# Shaping a minibinder against RteC

The starting design is a 67-residue helical minibinder that rests its second and fifth helices against RteC (tetracycline regulation of excision) from Algoriphagus. The structures and every effect on binding described here come from computation, not experiment.

Target sequence, possibly a single domain: MKAFAEKLLEEMEKTLNQLARESSNELQKAERCGKAVNTILIQLREYMTGYQFGDQEDEILFFKYYKPLFFKELIFYSELAYLESSKPVGEKEKIKIFYHHVVDQYQDFFARNHQLYIYHQLERDDLDGQFFLRNSKPLNLIPDYSVDFDPLFSTPNSSKLAKIMALEEMIEHIRRKIDQLELGVEANSVEKSKHRWTDSKSALIELAYALHSRGAVNHGKSDVKMIIKVMESLFDVQVGNFYRTFQSMRIRKKNRTIFLDSLKDSLEKRMDETDMGY

Starting binder: MSDDDDISVDTFIELMRDLYGPEAVAGYDLEDIYEDAMSDVEDGSDSERFIAMLLAFREATNRIFNS

Backbone model:
């Protein structure tokens, strides 16, 4: 399950980044990216149908981490479709009032789900068995926890977590839209960089954290946020909540530096080819 | 799958069930929510119809979380 989910997540991020850059406006982005997410979710369902979780940790890994990471994209693009189809026509002050109203509604959701929201923000795992297992106390069914995945069963907190994550990204998106309106930049214009990032957002974030940890920027004085901002500008890409992405990378325990390892191998291969006279 | 296969009430219901589970969605007429969203775009482009399906998904999601 883990290897499949990580590969499918990487494919999804690459596809969504490409479609977002090719889209002429935010509503078109919602449509095209939403279609790609739907296709990815079909593949996830096909794989998970008949999948047997090896133990409780495997089931928690799916319902706490992978399922929300996939479904937050569907929720995000449904909210983006609403935002852009309901946005008032006219003056930027009317648009900003609408944006603030939408953000207030998102904050109401966090408030109504405060306990799970704080659990998520504090990166707790002590209640995972209660929150992210389908049957925390099975009576007569599964002594060895070998249970076929049923896509019709979900944990309530898995879906709430997916929405929390999607709305966090929507708030960041709307903040950038407000900033663009205040600076007078055309909000529906997508400027394309000559130097696009074609790998995953997690790969870019991995690189940014490595540069920060090495102290390679401004004699170690630049924080990771500043390094990420520079990379976002250089490659015309938005990586979202990079703190959450970094924490997800830490949890892997193995292959935590997949992109850096690939960079090292690719560079060494080029050096070897140069030595051989290629 | 073609784009036409991706825009259906069955696809909408499957996505809702996958995310929320059958128990959470059982109290809602998902077919009615879908048809209401699609009513103004039945003759529209595939793009307009897909946007309407996303709005149906959002509406259904809001009902589940606000109940």
């Amino acid at each position: 399950m883990k290897a499949f989910a990580e590969k499918l997540l990487e494919e999804m991020e690459k596809t969504l980044n490409q479609l977002a850059r090719e889209s002429s406006n935010e509503l078109q982005k919602a449509e095209r990216c939403g279609k790609a997410v739907n296709t990815i979710l079909i593949q996830l369902r096909e794989y998970m149908t008949g999948y047997q979780f090896g133990d409780q940790e495997d089931e928690i890994l799916f319902f706490k981490y992978y399922k929300p990471l996939f479904f937050k994209e569907l929720i995000f693009y449904s909210e983006l479709a609403y935002l852009e189809s309901s946005k008032p026509v006219g003056e930027k002050e009317k648009i900003k009032i609408f944006y603030h109203h939408v953000v207030d509604q998102y904050q109401d959701f966090f408030a109504r789900n405060h306990q799970l929201y704080i659990y998520h923000q504090l990166e707790r795992d002590d209640l995972d068995g209660q929150f992210f297992l389908r049957n925390s106390k099975p009576l007569n069914l599964i002594p060895d926890y070998s249970v076929d995945f049923d896509p019709l069963f979900s944990t309530p907190n898995s879906s709430k977590l997916a929405k929390i994550m999607a709305l966090e990204e929507m708030i960041e998106h709307i903040r950038r839209k407000i900033d663009q309106l205040e600076l007078g930049v055309e909000a529906n214009s997508v400027e394309k960089s000559k130097h696009r990032w074609t790998d995953s957002k997690s790969a870019l974030i991995e690189l940014a954290y490595a540069l920060h940890s090495r102290g390679a920027v401004n004699h170690g004085k630049s924080d990771v946020k500043m390094i990420i901002k520079v990379m976002e500008s250089l490659f015309d890409v938005q990586v979202g909540n990079f703190y959450r992405t970094f924490q997800s990378m830490r949890i892997r325990k193995k292959n935590r530096t997949i992109f850096l390892d690939s960079l090292k191998d690719s560079l060494e291969k080029r050096m070897d080819e140069t030595d051989m006279g290629y | 799958m073609s784009d036409d296969d991706d825009i259906s009430v069955d696809t909408f219901i499957e996505l809702m069930r996958d995310l929320y589970g059958p128990e959470a969605v059982a109290g809602y007429d998902l077919e009615d929510i879908y048809e209401d969203a699609m009513s103004d775009v039945e003759d529209g482009s595939d793009s307009e119809r897909f946007i309407a399906m996303l709005l149906a998904f959002r509406e259904a999601t809001n009902r589940i979380f606000n109940s």

On binder helix 2, L15 and L19 cover a hydrophobic patch formed by the target's L41, F71, L74 and I75, while E14 and D18 pair with the target's R45. Helix 5 lays F50, I51, L54, L55, F57 and F65 along the target's helices and adds polar contacts through S47, R58, N62 and N66.

All substitutions are in the binder. Each mutant is compared with the parent sequence, meaning the best design so far.

## The ends of helices 2 and 5

Binder Y20 closes helix 2 and packs against the target's S159. What does Y20L do? The modelled interaction gets stronger, and this mutant becomes the parent sequence. Leucine only grazes the target's S154 and S159, and binder F57 loses its contact with S78 on the target. Added packing cannot explain the gain, so perhaps a smaller side chain simply fits more easily here.

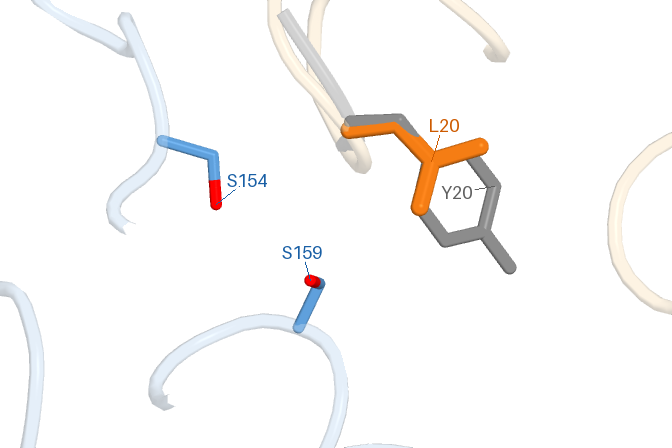
Y20L beside target S154 and S159, with the old side chain gray, the new one orange and target residues blue. In every panel, a dashed line is a polar contact in that particular model; the description keeps to bonds found in a majority of the models.

Binder M1 has no steady partner, F57 lies on the target's L74 and I75, and N62 hydrogen-bonds to the target's K163. How does M1L+F57M+N62E fare? It scores level with the parent sequence and is not kept. M57 retains only L74, while E62 forms a salt bridge with K163 but sits near the target's like-charged E79. Gains and losses may cancel.

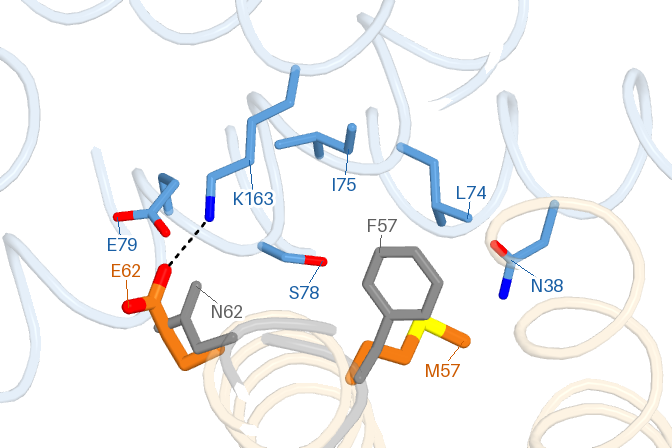
F57M and N62E with target L74, I75, E79 and K163.

Binder R17 makes no lasting contact, E23 brushes the target's F153, and N66 hydrogen-bonds to the target's R112. What follows from R17N+E23K+N66A? Predicted binding hardly moves. N17 stays free, K23 skims the target's L152, and A66 gives up the hydrogen bond, suggesting that this bond is dispensable, at least in this combination.

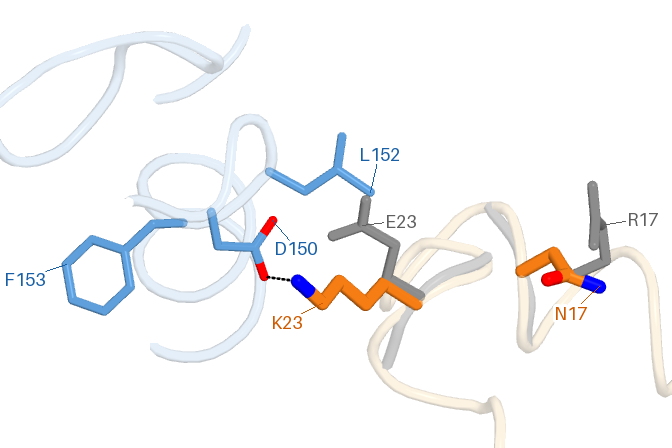
E23K and R17N near target D150, L152 and F153.

## Around the rim

Binder G21, in the loop after helix 2, lightly touches the target's F153 and S154. What happens with G21H? The modelled interaction gets weaker, even though histidine packs on the target's P156. Glycine can adopt backbone angles that are awkward for other residues, and this turn may depend on that freedom.

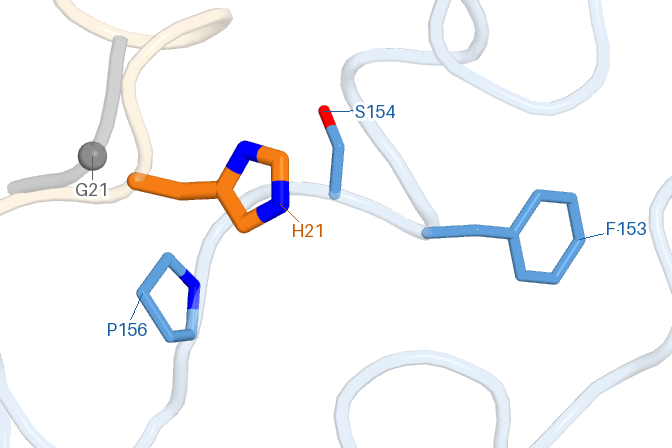
G21H with target F153, S154 and P156.

Binder D46, on helix 5, has no regular contact with the target. Does the longer side chain of D46E make a difference? The mutant scores about the same as the parent sequence. Glutamate does reach the target's K35 and forms a salt bridge, but an ion pair at the rim probably competes with water and earns little.

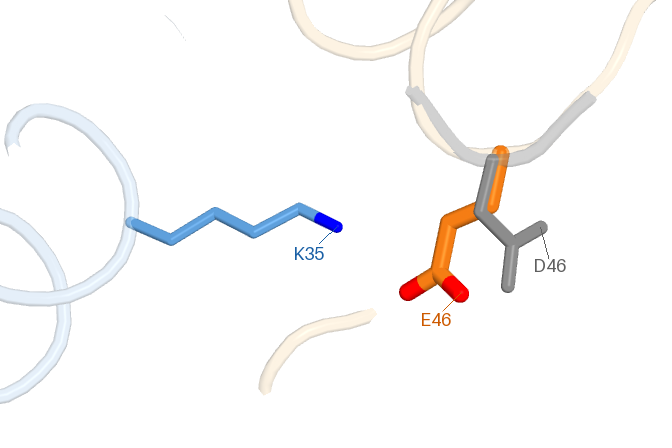
D46E and target K35.

Binder L20 sits just within reach of the target's S154 and S159. How about L20V? The modelled interaction holds steady, so leucine stays. Valine grazes only S159, and binder F57 regains the target's S78. Either aliphatic residue seems adequate at a position that makes so little contact.

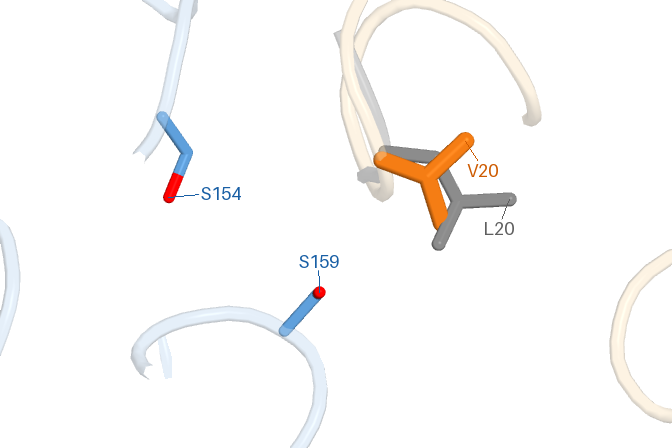
L20V beside target S154 and S159.

## The helical face and its borders

Binder L15 packs against the target's L41 and L74. What is the effect of L15M? Predicted binding is essentially unchanged. Methionine keeps L74 and trades L41 for the target's N38, while binder P22 picks up the target's D150. A flexible hydrophobic chain of similar size apparently fills the space equally well.

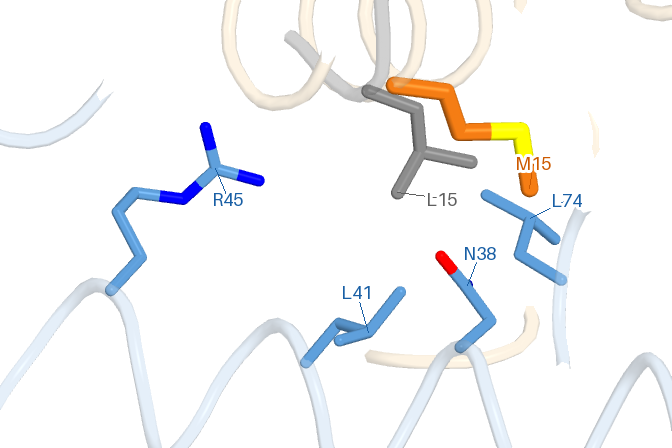
L15M among target N38, L41, R45 and L74.

On helix 5, binder I51 rests on the target's L27 and E31. Does moving the side-chain branch with I51L matter? The mutant ties with the parent sequence. Leucine keeps both partners, although binder S47 loses its hydrogen bond to E31 and the packing of binder F50 and L54 shifts. This stretch seems able to absorb small changes in shape.

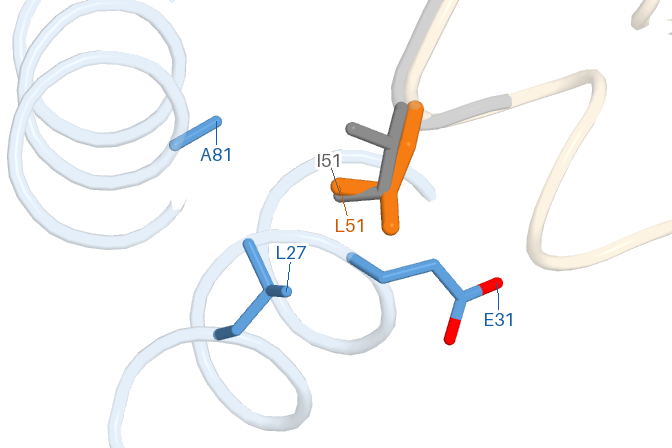
I51L with target L27, E31 and A81.

Binder S47 both touches and hydrogen-bonds to the target's E31. What does removing its hydroxyl with S47A do? The modelled interaction is about as strong as before. Alanine still packs on E31, and binder I51 gains the target's A30. The hydrogen bond likely contributes little.

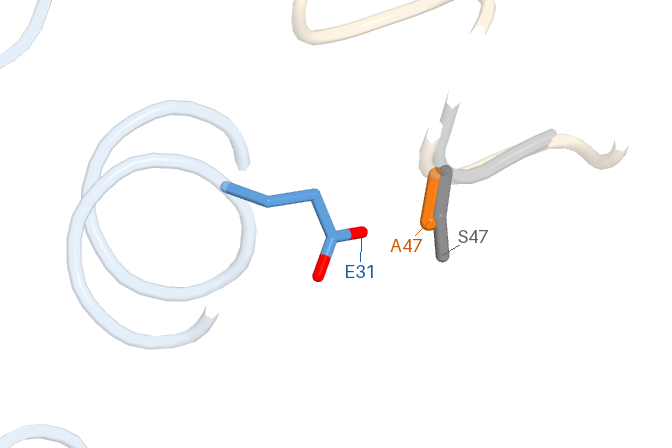
S47A against target E31.

Binder P22, at the start of helix 3, lies against the target's F153. How does P22V compare? It scores on a par with the parent sequence. Valine makes no steady contact, which suggests that touching F153 is incidental.

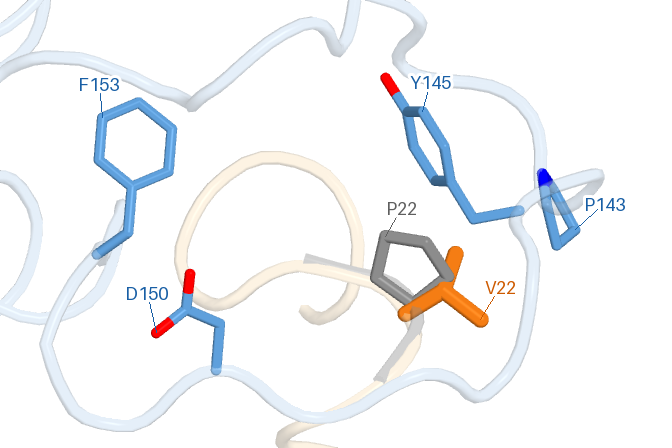
P22V near target P143, Y145, D150 and F153.

## The contact faces of helices 2 and 5

Binder E14 pairs with the target's R45, and L15 covers the target's L41 and L74. Binder L19 packs on the target's F71, I75 and S159, with backbone hydrogen bonds to K67 and S154. What comes of E14D+L15P+L19I? The modelled interaction gets far weaker. D14 and P15 make no steady contact, and I19 packs only on F71, with backbone bonds to S154 and S159. Proline inside a helix is a natural suspect, but the shorter acid and the reshaped residue 19 may share the blame.

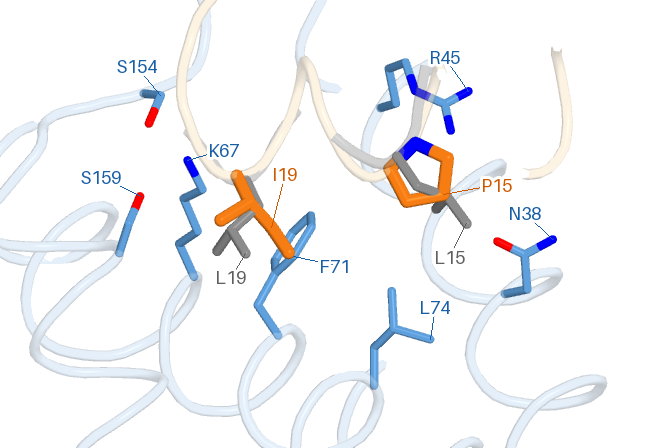
L19I and L15P with target R45, K67, F71, L74, S154 and S159.

With binder L15 still resting on the target's L41 and L74, what does L15F bring? The mutant scores below the parent sequence. Phenylalanine keeps both partners, but binder E14 loses the target's R45, and binder D18 loses its backbone bond to the target's K67. Since methionine is tolerated, the bulky, rigid ring probably nudges helix 2 out of position.

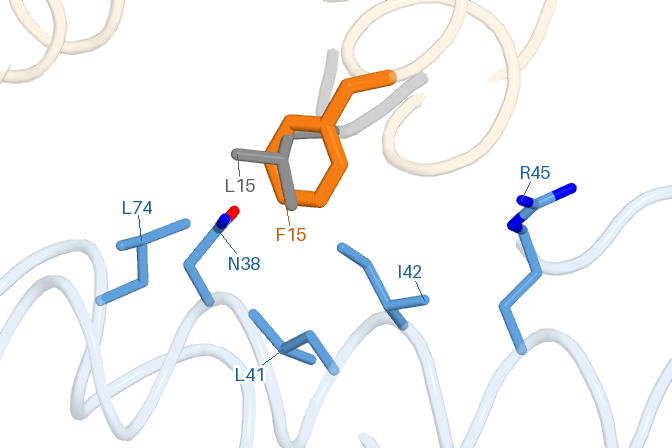
L15F among target N38, L41, I42, R45 and L74.

Binder M1 and D46 have no steady partners, whereas L54 packs on the target's S78 and A81. Where does M1F+D46E+L54E land? It scores far below the parent sequence, and the prediction no longer places the binder with confidence, so new contacts cannot be read. D46E alone is neutral. The likeliest cause is L54E, which would bury a charge in place of a hydrophobic side chain, though M1F is not ruled out.

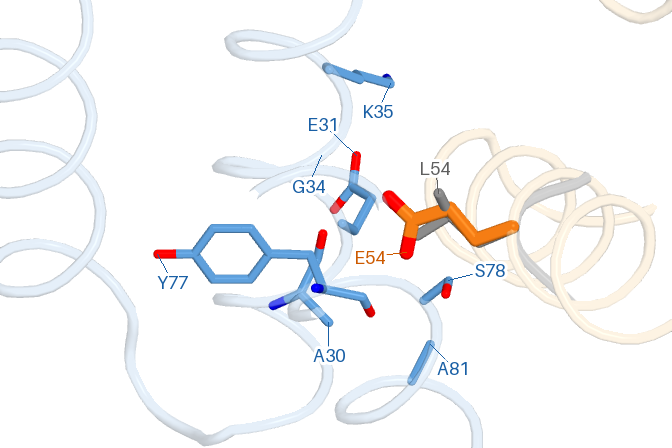
L54E, overlaid on the parent sequence's pose, with target A30, E31, Y77, S78 and A81.

## Helices 1 to 3

Binder R17 is free of the target, L20 grazes the target's S154 and S159, and E23 brushes its F153. What does R17F+L20P+E23D do? The modelled interaction weakens. None of the new residues makes steady contact. Binder L19 also loses its backbone bond to the target's K67, while binder L54 and F57 come off the target's A81 and I75, respectively. Proline may distort the end of helix 2, but its effect is not isolated.

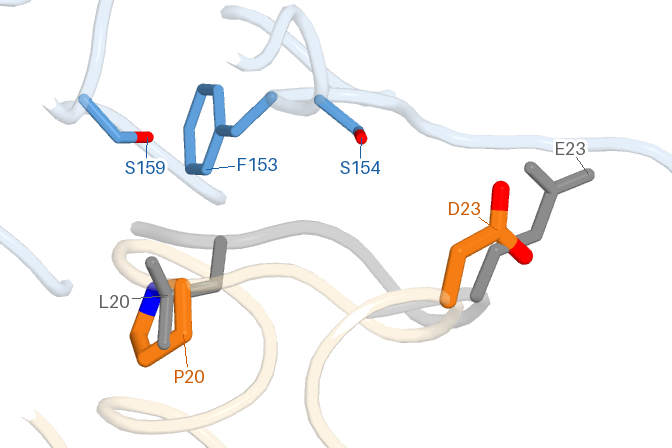
L20P and E23D near target F153, S154 and S159.

Binder D6, on helix 1, just reaches the target's N38, while P22 packs on the target's F153 and E23 skims it. How does D6E+P22D+E23Q turn out? Predicted binding stays about where it was. E6 lightly touches the target's K35 and N38, and both D22 and Q23 lose contact, again suggesting that F153 matters little.

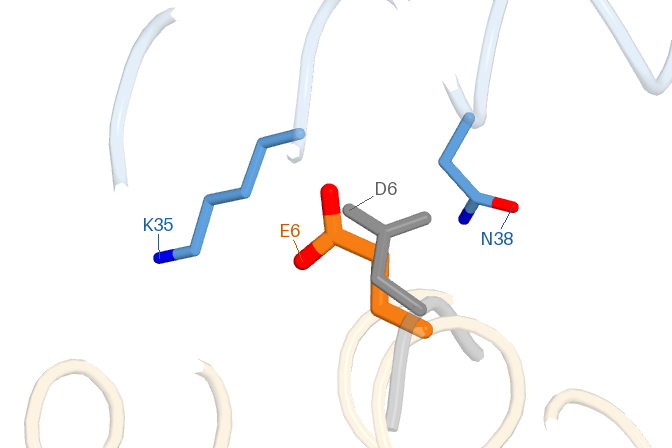
D6E with target K35 and N38.

Binder D6 and T11 both graze the target's N38, and L19 sits on the target's F71, I75 and S159. What results from D6L+T11N+L19Y? The mutant scores above the parent sequence and replaces it. L6 packs on the target's K35 and N38, and N11 brushes N38 and I42. Y19 keeps leucine's packing partners and the backbone bond to the target's K67, and adds hydrogen bonding to S159, including to its backbone. Binder M1 now meets the target's I42, and binder D3 forms a salt bridge with K35. Both the tyrosine and a more closely engaged helix 1 could help, and their shares cannot be separated.

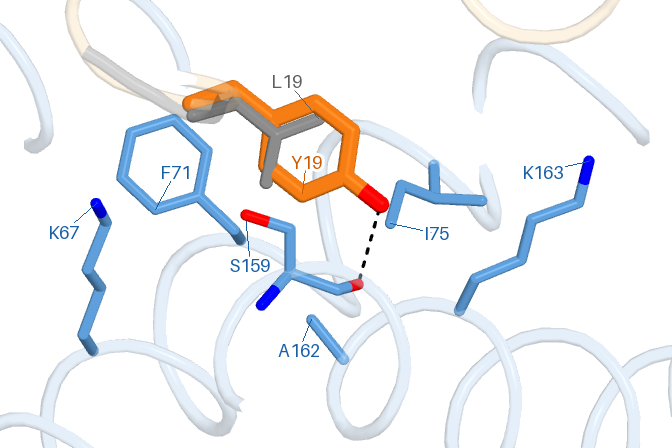
L19Y with target K67, F71, I75, S159, A162 and K163.

## The interface as a whole

The best design carries D6L+T11N+L19Y+Y20L. It scores above the starting design, and its interface is predicted with confidence.

Its sequence: MSDDDLISVDNFIELMRDYLGPEAVAGYDLEDIYEDAMSDVEDGSDSERFIAMLLAFREATNRIFNS

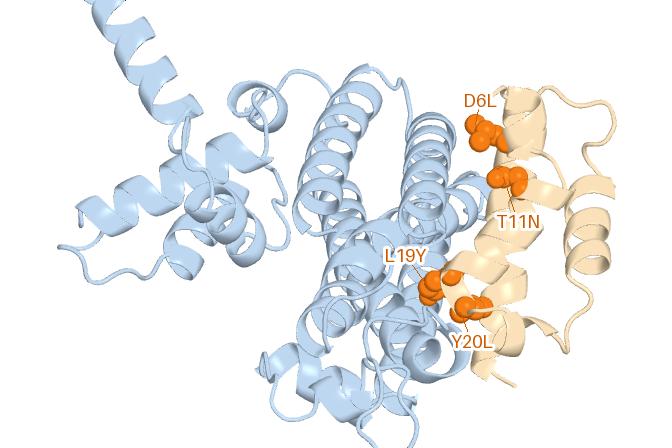
The whole final complex, with the target pale blue, the binder pale orange and side chains that differ from the start as orange spheres.

The predictions favor hydrophobic coverage from binder helices 2 and 5. Position 15 suits leucine or methionine against the target's L74. Position 19 covers the target's F71 and I75, with tyrosine in the best design, and position 20 prefers leucine or valine to tyrosine. Helix 5 presents nonpolar side chains at 50, 51, 54, 55, 57 and 65, with either isoleucine or leucine serving at 51. Leucine at 6 may extend this surface toward the target's K35 and N38.

Around that core, the best design keeps binder E14 and D18 against the target's R45, and binder R58 paired with the target's E79, though none is tested alone. Extra polar contacts at the rim bring little predicted benefit, and positions 22, 46 and 47 tolerate the changes tried. The predictions favor keeping glycine at 21 and avoiding phenylalanine at 15. Less certainly, because these come with other substitutions, they also argue against proline in helix 2 and a charge at 54.